The target was small ribosomal subunit protein bS20.

Target sequence: MATHRSAEKRDRQNKKRRARNAAVKSQTKTEIKKVLAAVESKDGESSERALKAAVRVIKKAASKGVYHKNNASRKVSRLTRKVAALKKA

Starting binder, a nanobody numbered sequentially along its chain: QVQLQESGGGLVQAGGSLRLSCAASERSYSIAVYGWFRQGPGKEREFAAAIDWEDGSTYYADSVKGRFTISRDNDKNTVYLQMNSLKPDDTAVYYCAAAVFDWEGFLHSSDFYLYWGQGTQVTVSS

Computed backbone of the complex, before any changes:
């Protein structure tokens, strides 16, 4: 019966979900790299702006279930400490 | 960039009130949240209150809810902590802090705040 078409629909939805999650992960990694690059360049203002953007993306990723809440918190905490350390150097 | 300066601390008797101020050295449009943390003798630093700078939403630790009120003056770039019905357990160094994002579930964590003041001592005698 309807089970065959329901299984095909679920498979298409699963593929779409996986593609979205991969895109979110890729964007998250890109924003994190921007923070690290700004910190390496010793640019405090750029580091602050990059941190804000990265946290926004990490928060969105966590809300979509791409990262567990604790993983997202750890990512943000580590980035915040790096930017804070730059301001003290 | 942003420097935070606390004031208003001091010695007060139990049941009394104090108002703390935190002046920001300049307006920073990147700051999304200001918060107050406190560290009592022999204790870890703990969250007390936070305010979202744009919409004014406030958040409180259970231990201070109903007694403390956080507020802001946008024109003076100043955040206030009105502390009423003070108890000896409220004795602590109070720190002002600022974060560049608003994430309600994490506002209680000091790891999420980028800027910190030097602290102001509040001592509540019995």
């Amino acid at each position: 019966m309807a089970t065959h078409r329901s299984a095909e629909k679920r498979d298409r939805q699963n593929k779409k979900r996986r593609a979205r999650n991969a895109a979110v992960k890729s964007q998250t990694k890109t924003e994190i790299k921007k923070v690290l690059a700004a910190v390496e360049s010793k640019d405090g203002e750029s580091s602050e702006r990059a941190l804000k953007a990265a946290v926004r993306v990490i928060k969105k990723a966590a809300s979509k279930g791409v990262y567990h809440k604790n993983n997202a918190s750890r990512k943000v905490s580590r980035l915040t400490r790096k930017v804070a350390a730059l301001k003290k150097a | 960039q942003v420097q935070l300066q606390e004031s208003g601390g001091g010695l007060v008797q139990a049941g009394g009130s104090l108002r703390l101020s935190c002046a920001a050295s300049e307006r920073s449009y990147s700051i999304a949240v200001y918060g107050w943390f406190r560290q009592g003798p022999g204790k870890e630093r703990e969250f007390a209150a936070a305010i979202d700078w744009e919409d004014g939403s406030t958040y409180y630790a259970d231990s201070v809810k109903g007694r403390f009120t956080i507020s802001r003056d946008n024109d003076k770039n100043t955040v206030y902590l009105q502390m009423n019905s003070l108890k000896p357990d409220d004795t602590a160094v109070y720190y002002c802090a600022a974060a560049v994002f608003d994430w309600e579930g994490f506002l209680h964590s000091s790891d999420f705040y980028l800027y910190w003041g030097q602290g102001t001592q509040v001592t509540v005698s019995s």

All structures and binding outcomes here were predicted by computation, and none was measured in an assay.

## Mutant 1: L114→T

The binder with L114→T was predicted to be a far weaker hit than its parent, the starting design. In the parent, L114 of CDR3 lay against V83 and A84 on a target helix, whereas the mutant could not be placed reliably on the target. Threonine is shorter and more polar than leucine, and probably covered this nonpolar patch poorly. The substitution was dropped.

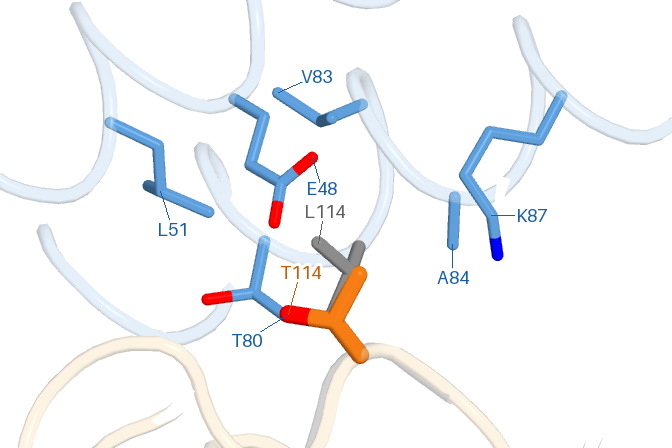
L114→T near target V83 and A84, with the mutant laid onto the parent's pose, the old side chain in gray, the new one in orange and target residues in blue. Here and below, any dashes link polar atoms that lie close in one sampled model; only those that persist from model to model count as bonds in the text.

## Mutant 2: F106→L and L114→I

Together, F106→L and L114→I had a favorable effect on predicted binding. In CDR3, F106 had rested against target K69 and S73, while L106 met V76 instead. I114 kept the hydrophobic contact with target V83 and A84 and also reached E48. Nearby, binder F112 gained contact with target S77, and binder D111 lost its hydrogen bond to that serine.

Isoleucine branches close to the backbone, as threonine does, so the earlier loss at 114 more likely reflected polarity or size than branching. Neither substitution could be credited alone, and both passed into the new parent.

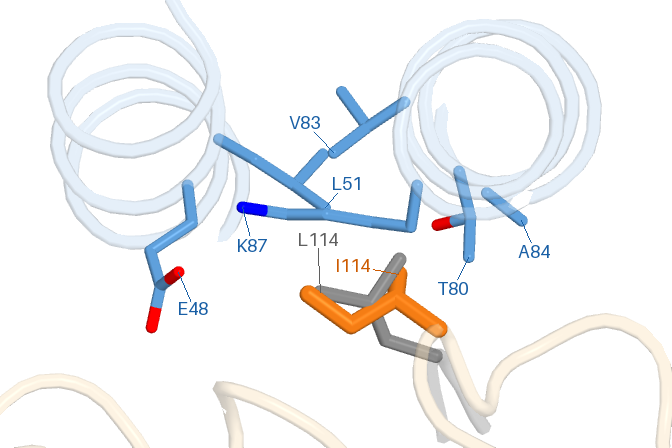
L114→I beside target E48, V83 and A84.

## Mutant 3: D111→W

Under D111→W, modelled binding to the target was better. The CDR3 aspartate had only grazed target S77 and T80, but tryptophan spread across V76, S77, T80 and R81. Its broad ring can cover both nonpolar groups and the long arginine side chain, which probably explained the gain.

Elsewhere, binder F101 took over target L51 from V100, F112 left target V76, and S30 lost a backbone hydrogen bond with target K52. This mutant became the parent.

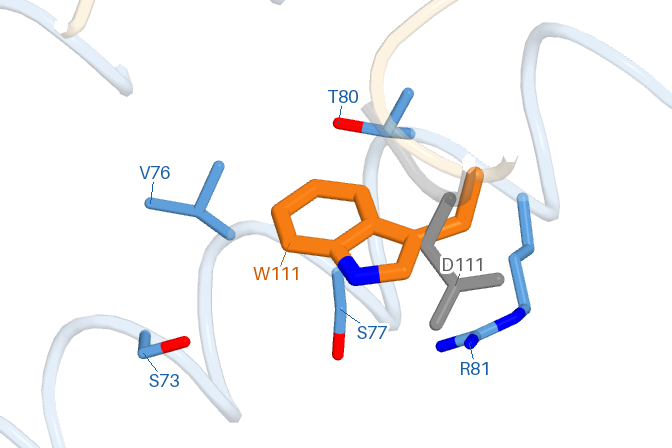
D111→W with target V76, S77, T80 and R81.

## Mutant 4: F101→L and D102→T

With F101→L and D102→T in place, the binder was expected to hold the target far more loosely. In the parent's CDR3, F101 bridged target L51, V55, V76 and T80, while D102 made only marginal contact with K59. The mutant had no dependable binding pose. Loss of the well-embedded ring was the likelier cause, although this pair could not separate the two effects. Neither substitution was kept.

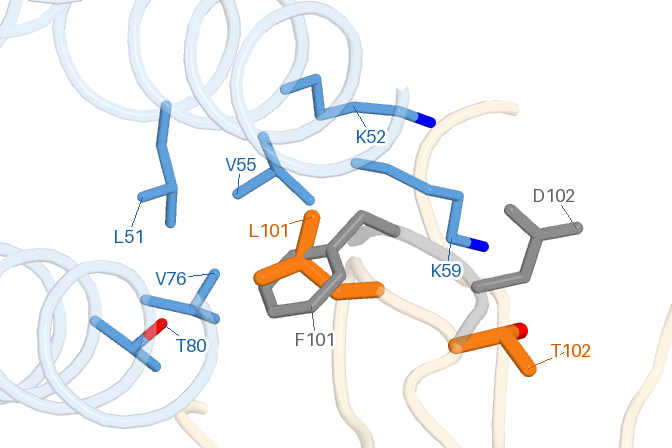
F101→L and D102→T near target L51, V55, K59, V76 and T80.

## Mutant 5: F101→L

In the mutant carrying F101→L alone, the predicted interaction was greatly weakened. Leucine still touched target L51 and V55 but no longer reached V76 and T80 on the neighboring helix. Binder S30 regained its backbone hydrogen bond with target K52, without making up the loss.

Hydrophobicity alone seemed insufficient here, as the side chain apparently had to span both helices. This substitution could account for the previous result by itself, leaving the effect of D102→T unknown. The parent was retained.

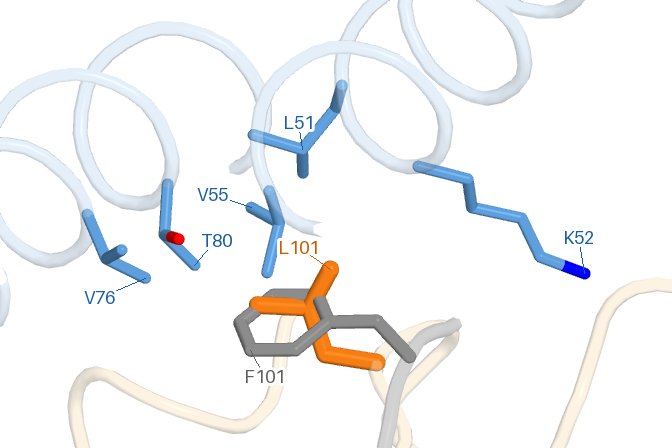
F101→L among target L51, V55, V76 and T80.

## Mutant 6: V33→A

Comparing V33→A with the parent gave a large advantage in predicted binding to the parent. Neither side chain at this CDR1 position made lasting contact with the target, although binder W103 traded target I58 for A72. Valine may have helped support the binding loops, but the contacts did not explain so large a loss. V33 stayed.

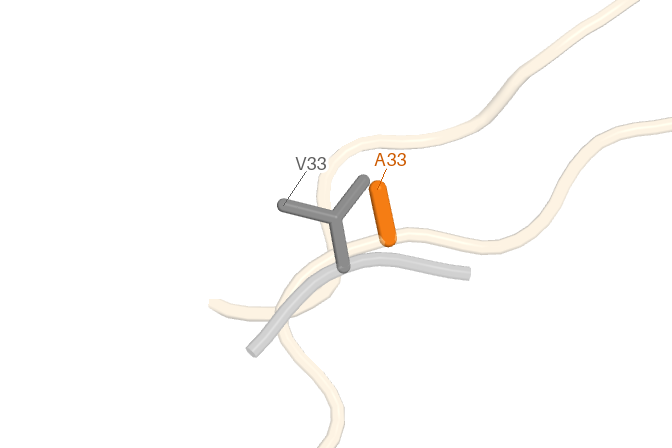
V33→A, with no target residue close enough to be drawn.

## Mutant 7: L106→R

The binder with L106→R was a weaker predicted hit than the parent. L106 had by now only brushed target S73 and V76, and arginine formed a hydrogen bond to S73. Binder W103 also gained contact with S73, but lost target V55 and I58.

The long, charged side chain may have drawn W103 away from hydrophobic partners that were worth more than the new hydrogen bond. The substitution was discarded.

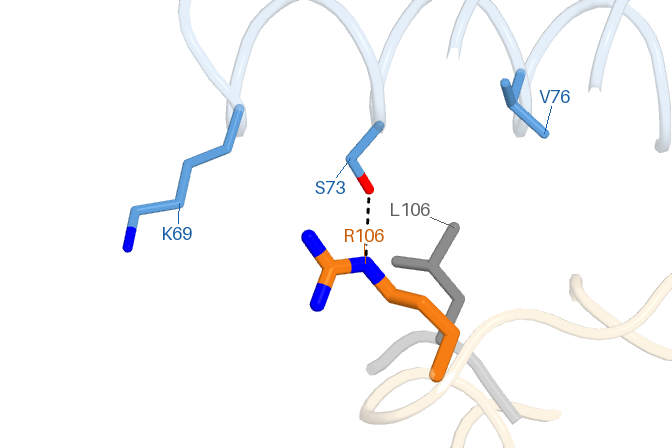
L106→R near target K69, S73 and V76.

## Mutant 8: Y29→F and F101→L

The combination of Y29→F and F101→L was highly unfavorable for computed binding. Y29, in CDR1, had no persistent target contact in the parent, whereas F101 linked the target helices. No reliable pose emerged for the mutant. Since F101→L had been very costly alone, the result said little about position 29, and the parent stood.

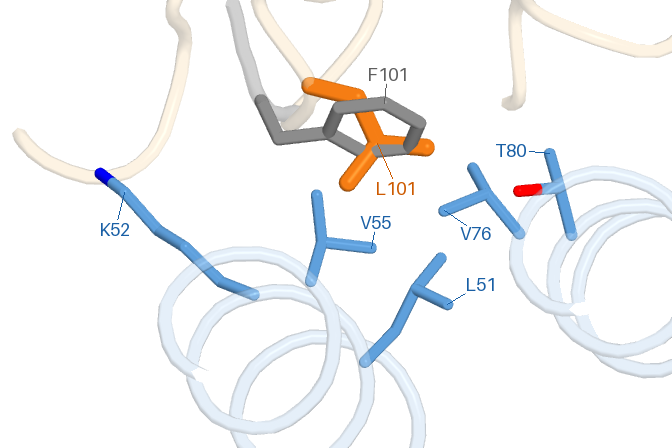
F101→L with target L51, V55, V76 and T80.

## Mutant 9: Y29→F

Under Y29→F alone, predicted binding was essentially unaffected. Like tyrosine, phenylalanine made no stable contact with the target, and binder W103 lost target I58 at no evident cost. The tyrosine hydroxyl therefore seemed dispensable, which pointed again to F101→L as the problem in the preceding pair. The parent was not replaced.

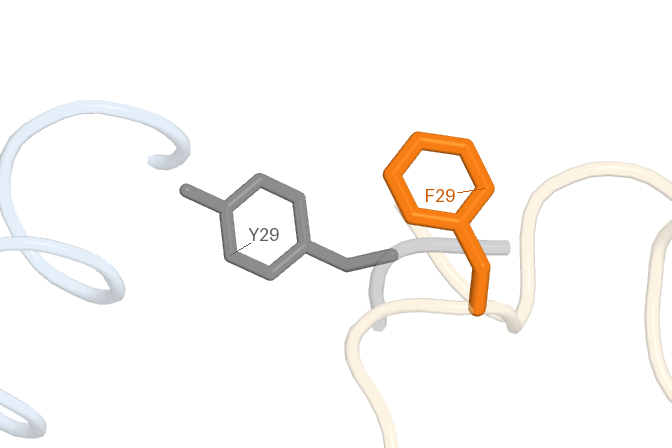
Y29→F, with the parent laid onto the mutant's pose and no target residue near enough to be drawn.

## Mutant 10: Y29→W

Once Y29→W was introduced, the binder was predicted to bind about as before. The larger ring also found no lasting partner on the target. Added aromatic surface probably helps only where there is something for it to cover, as there had been at binder position 111. Y29 was retained.

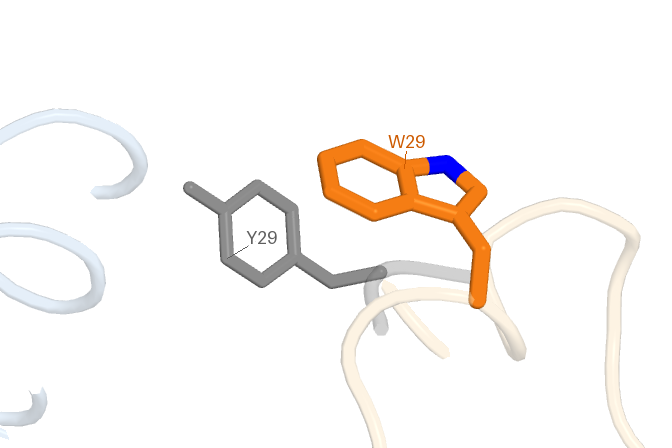
Y29→W, with the parent laid onto the mutant's pose and no target residue within drawing range.

## Mutant 11: Y29→K and F101→V

In the mutant with Y29→K and F101→V, the modelled interaction was severely weakened. K29 did not engage the target consistently. V101 touched target L51, K52 and V55 but fell short of V76 and T80, and binder W111 also lost V76.

Binder W103 gained target A72 and a hydrogen bond to S73, and S30 recovered its backbone bond with target K52. The broken bridge at 101 probably outweighed these gains, though a cost from K29 could not be excluded. Both substitutions were dropped.

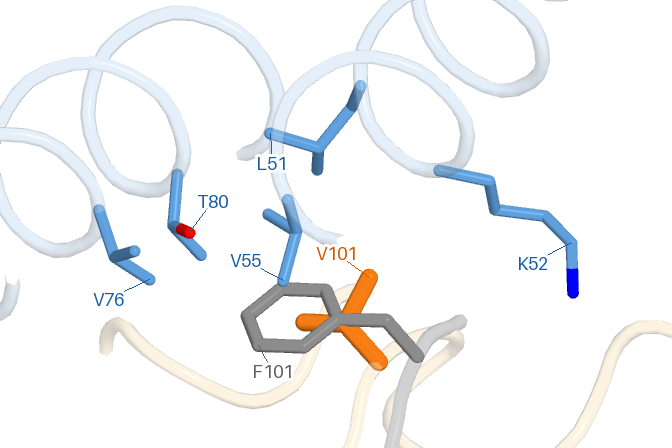
F101→V near target L51, K52, V55, V76 and T80.

## Mutant 12: L106→A

Between L106→A and the parent, the advantage in predicted binding went to the mutant. Alanine gave up leucine's glancing contacts with target S73 and V76 and made no steady ones of its own. Binder W103, however, settled against target A72 and S73 and hydrogen-bonded to S73, while leaving I58.

A small side chain at 106 plausibly gave W103 room to fit without losing target V55, as it had with arginine. This mutant became the parent.

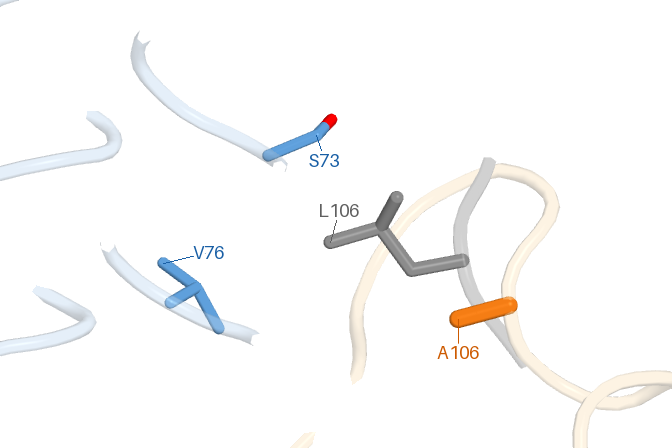
L106→A beside target S73 and V76.

## Mutant 13: V33→A and S109→E

The binder with V33→A and S109→E was predicted to be a hit comparable to the parent. Neither position, in CDR1 and CDR3 respectively, held a contact with the target before or after substitution.

V33→A had been very damaging earlier, so its effect appeared to depend on context. Either E109 or the newly inherited A106 might have offset it, but the contacts gave no answer. Neither substitution was carried forward.

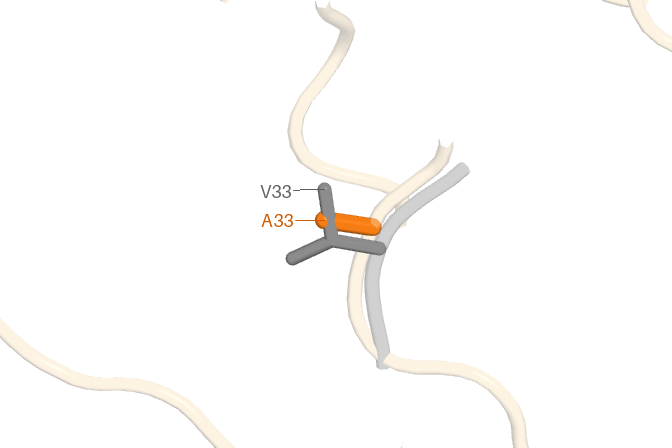
V33→A, with no target residue close enough to appear.

## Mutant 14: F101→L

On the A106 parent, F101→L was strongly unfavorable for predicted binding. Leucine met target L51, K52 and V55, again missing V76 and T80. Binder W103 lost its hydrogen bond to target S73, while I114 gained contact with target K87. The improvement at 106 evidently had not relaxed the need for reach at 101, and F101 was kept.

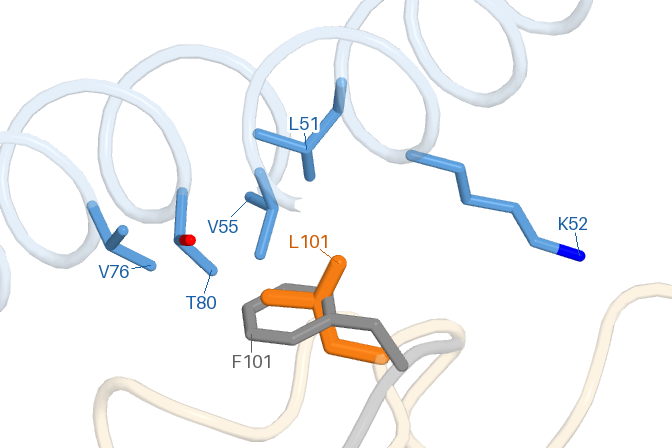
F101→L with target L51, K52, V55, V76 and T80.

## Mutant 15: F112→Y

Under F112→Y, computed binding was about the same. Both rings at this CDR3 position only skimmed target T80, and the added hydroxyl formed no hydrogen bond with the target. Position 112 seemed to have become peripheral since W111 arrived beside it. The parent was unchanged.

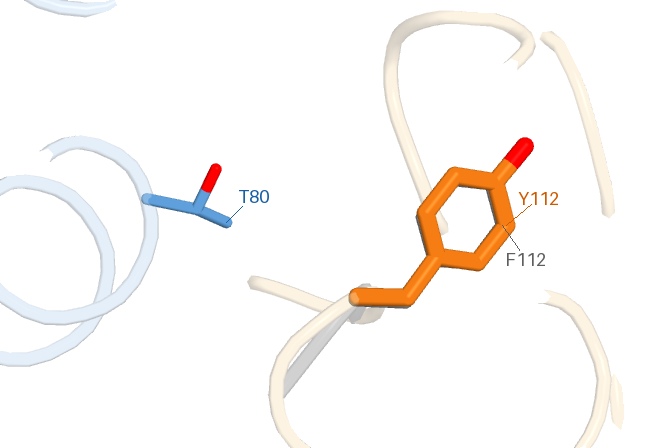
F112→Y beside target T80.

## Mutant 16: F101→V

With F101→V alone, the binder was predicted to bind far more loosely. Valine reached only target L51, K52 and V55, and binder W103 lost its hydrogen bond to target S73. Binder S30 gained a backbone hydrogen bond with target K52 and I114 touched target K87, but these did not compensate.

Valine was thus costly even without K29, and like leucine it appeared too small to bridge the helices. The substitution was rejected.

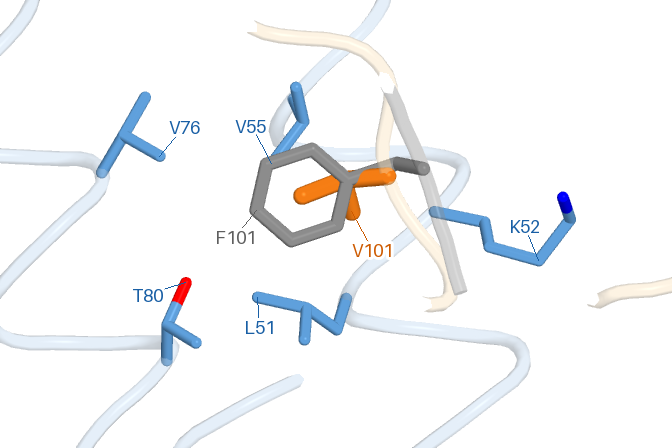
F101→V among target L51, K52, V55, V76 and T80.

## Mutant 17: S30→I

In the S30→I mutant, the predicted interaction was much weakened. The CDR1 serine had lightly touched target K52, and isoleucine made similarly faint contact with E48 and K52. Binder R27 even gained contact with target E45 and a salt bridge to E48.

These contacts did not account for the loss. A bulky nonpolar group may have suited this charged patch poorly or altered the loop's shape. S30 stayed.

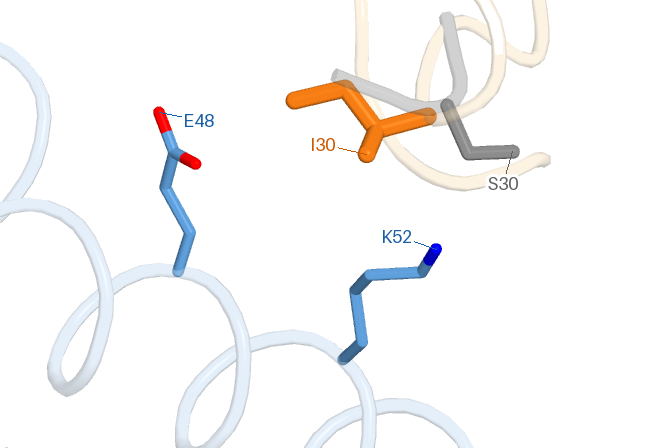
S30→I near target E48 and K52.

## Mutant 18: W111→P

Setting W111→P against the parent gave the parent a large advantage in expected binding. Of tryptophan's partners on the target, V76, S77, T80 and R81, proline kept only R81. Binder F112 picked up V76 and S77 but did not rescue the mutant. Proline offered far less surface and may also have constrained the CDR3 backbone, so W111 was retained.

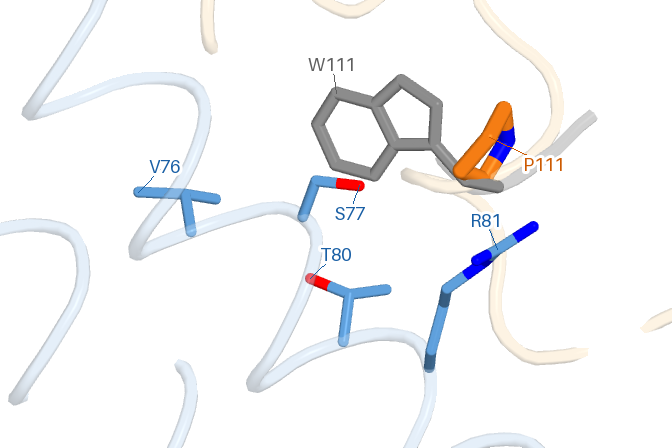
W111→P with target V76, S77, T80 and R81.

## The resulting design

The best design was mutant 12, which carried F106→A, D111→W and L114→I relative to the start. It was predicted to bind far better than the starting nanobody, and its interface was modelled with confidence.

Final sequence: QVQLQESGGGLVQAGGSLRLSCAASERSYSIAVYGWFRQGPGKEREFAAAIDWEDGSTYYADSVKGRFTISRDNDKNTVYLQMNSLKPDDTAVYYCAAAVFDWEGALHSSWFYIYWGQGTQVTVSS

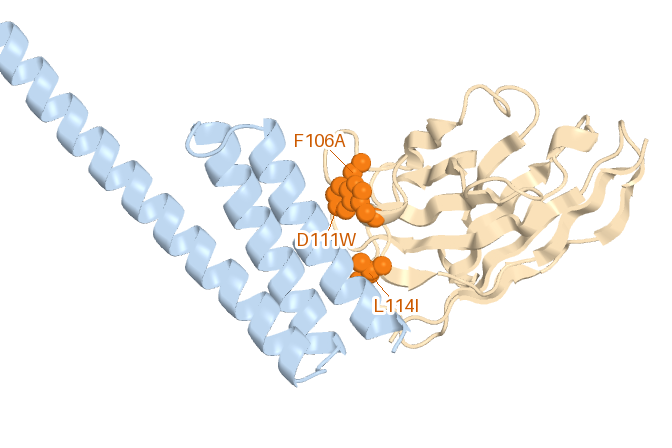
The whole final complex, with the target in pale blue, the binder in pale orange and the side chains that differ from the start as orange spheres.

## What the target wanted

The predictions favored a CDR3 that laid large aromatic side chains across the target's helices. Binder F101 joined target L51 and V55 to V76 and T80, and W111 covered V76, S77, T80 and R81. Binder W103, never itself substituted, lay along target V55, K59, A72, S73 and V76, hydrogen-bonding to S73. Alanine was the preferred residue at nearby 106, apparently because it left room. Position 114 suited a hydrophobic leucine or isoleucine near target V83 and A84.

Around this core in the final model, binder V100 touched target E48 and K52, D102 made a backbone hydrogen bond with K59, and Y115 hydrogen-bonded to E48 and K87. Binder Y29 also hydrogen-bonded to target E45 there, although that contact was not steady in earlier models and other aromatics had served about as well. Position 112 tolerated phenylalanine or tyrosine.

The predictions argued against leucine or valine at binder position 101, proline or the original aspartate at 111, threonine at 114, arginine at 106 and isoleucine at 30. Alanine at 33 was a context-dependent risk. Overall, they favored preserving broad aromatic coverage of the helices over gaining an isolated hydrogen bond or salt bridge.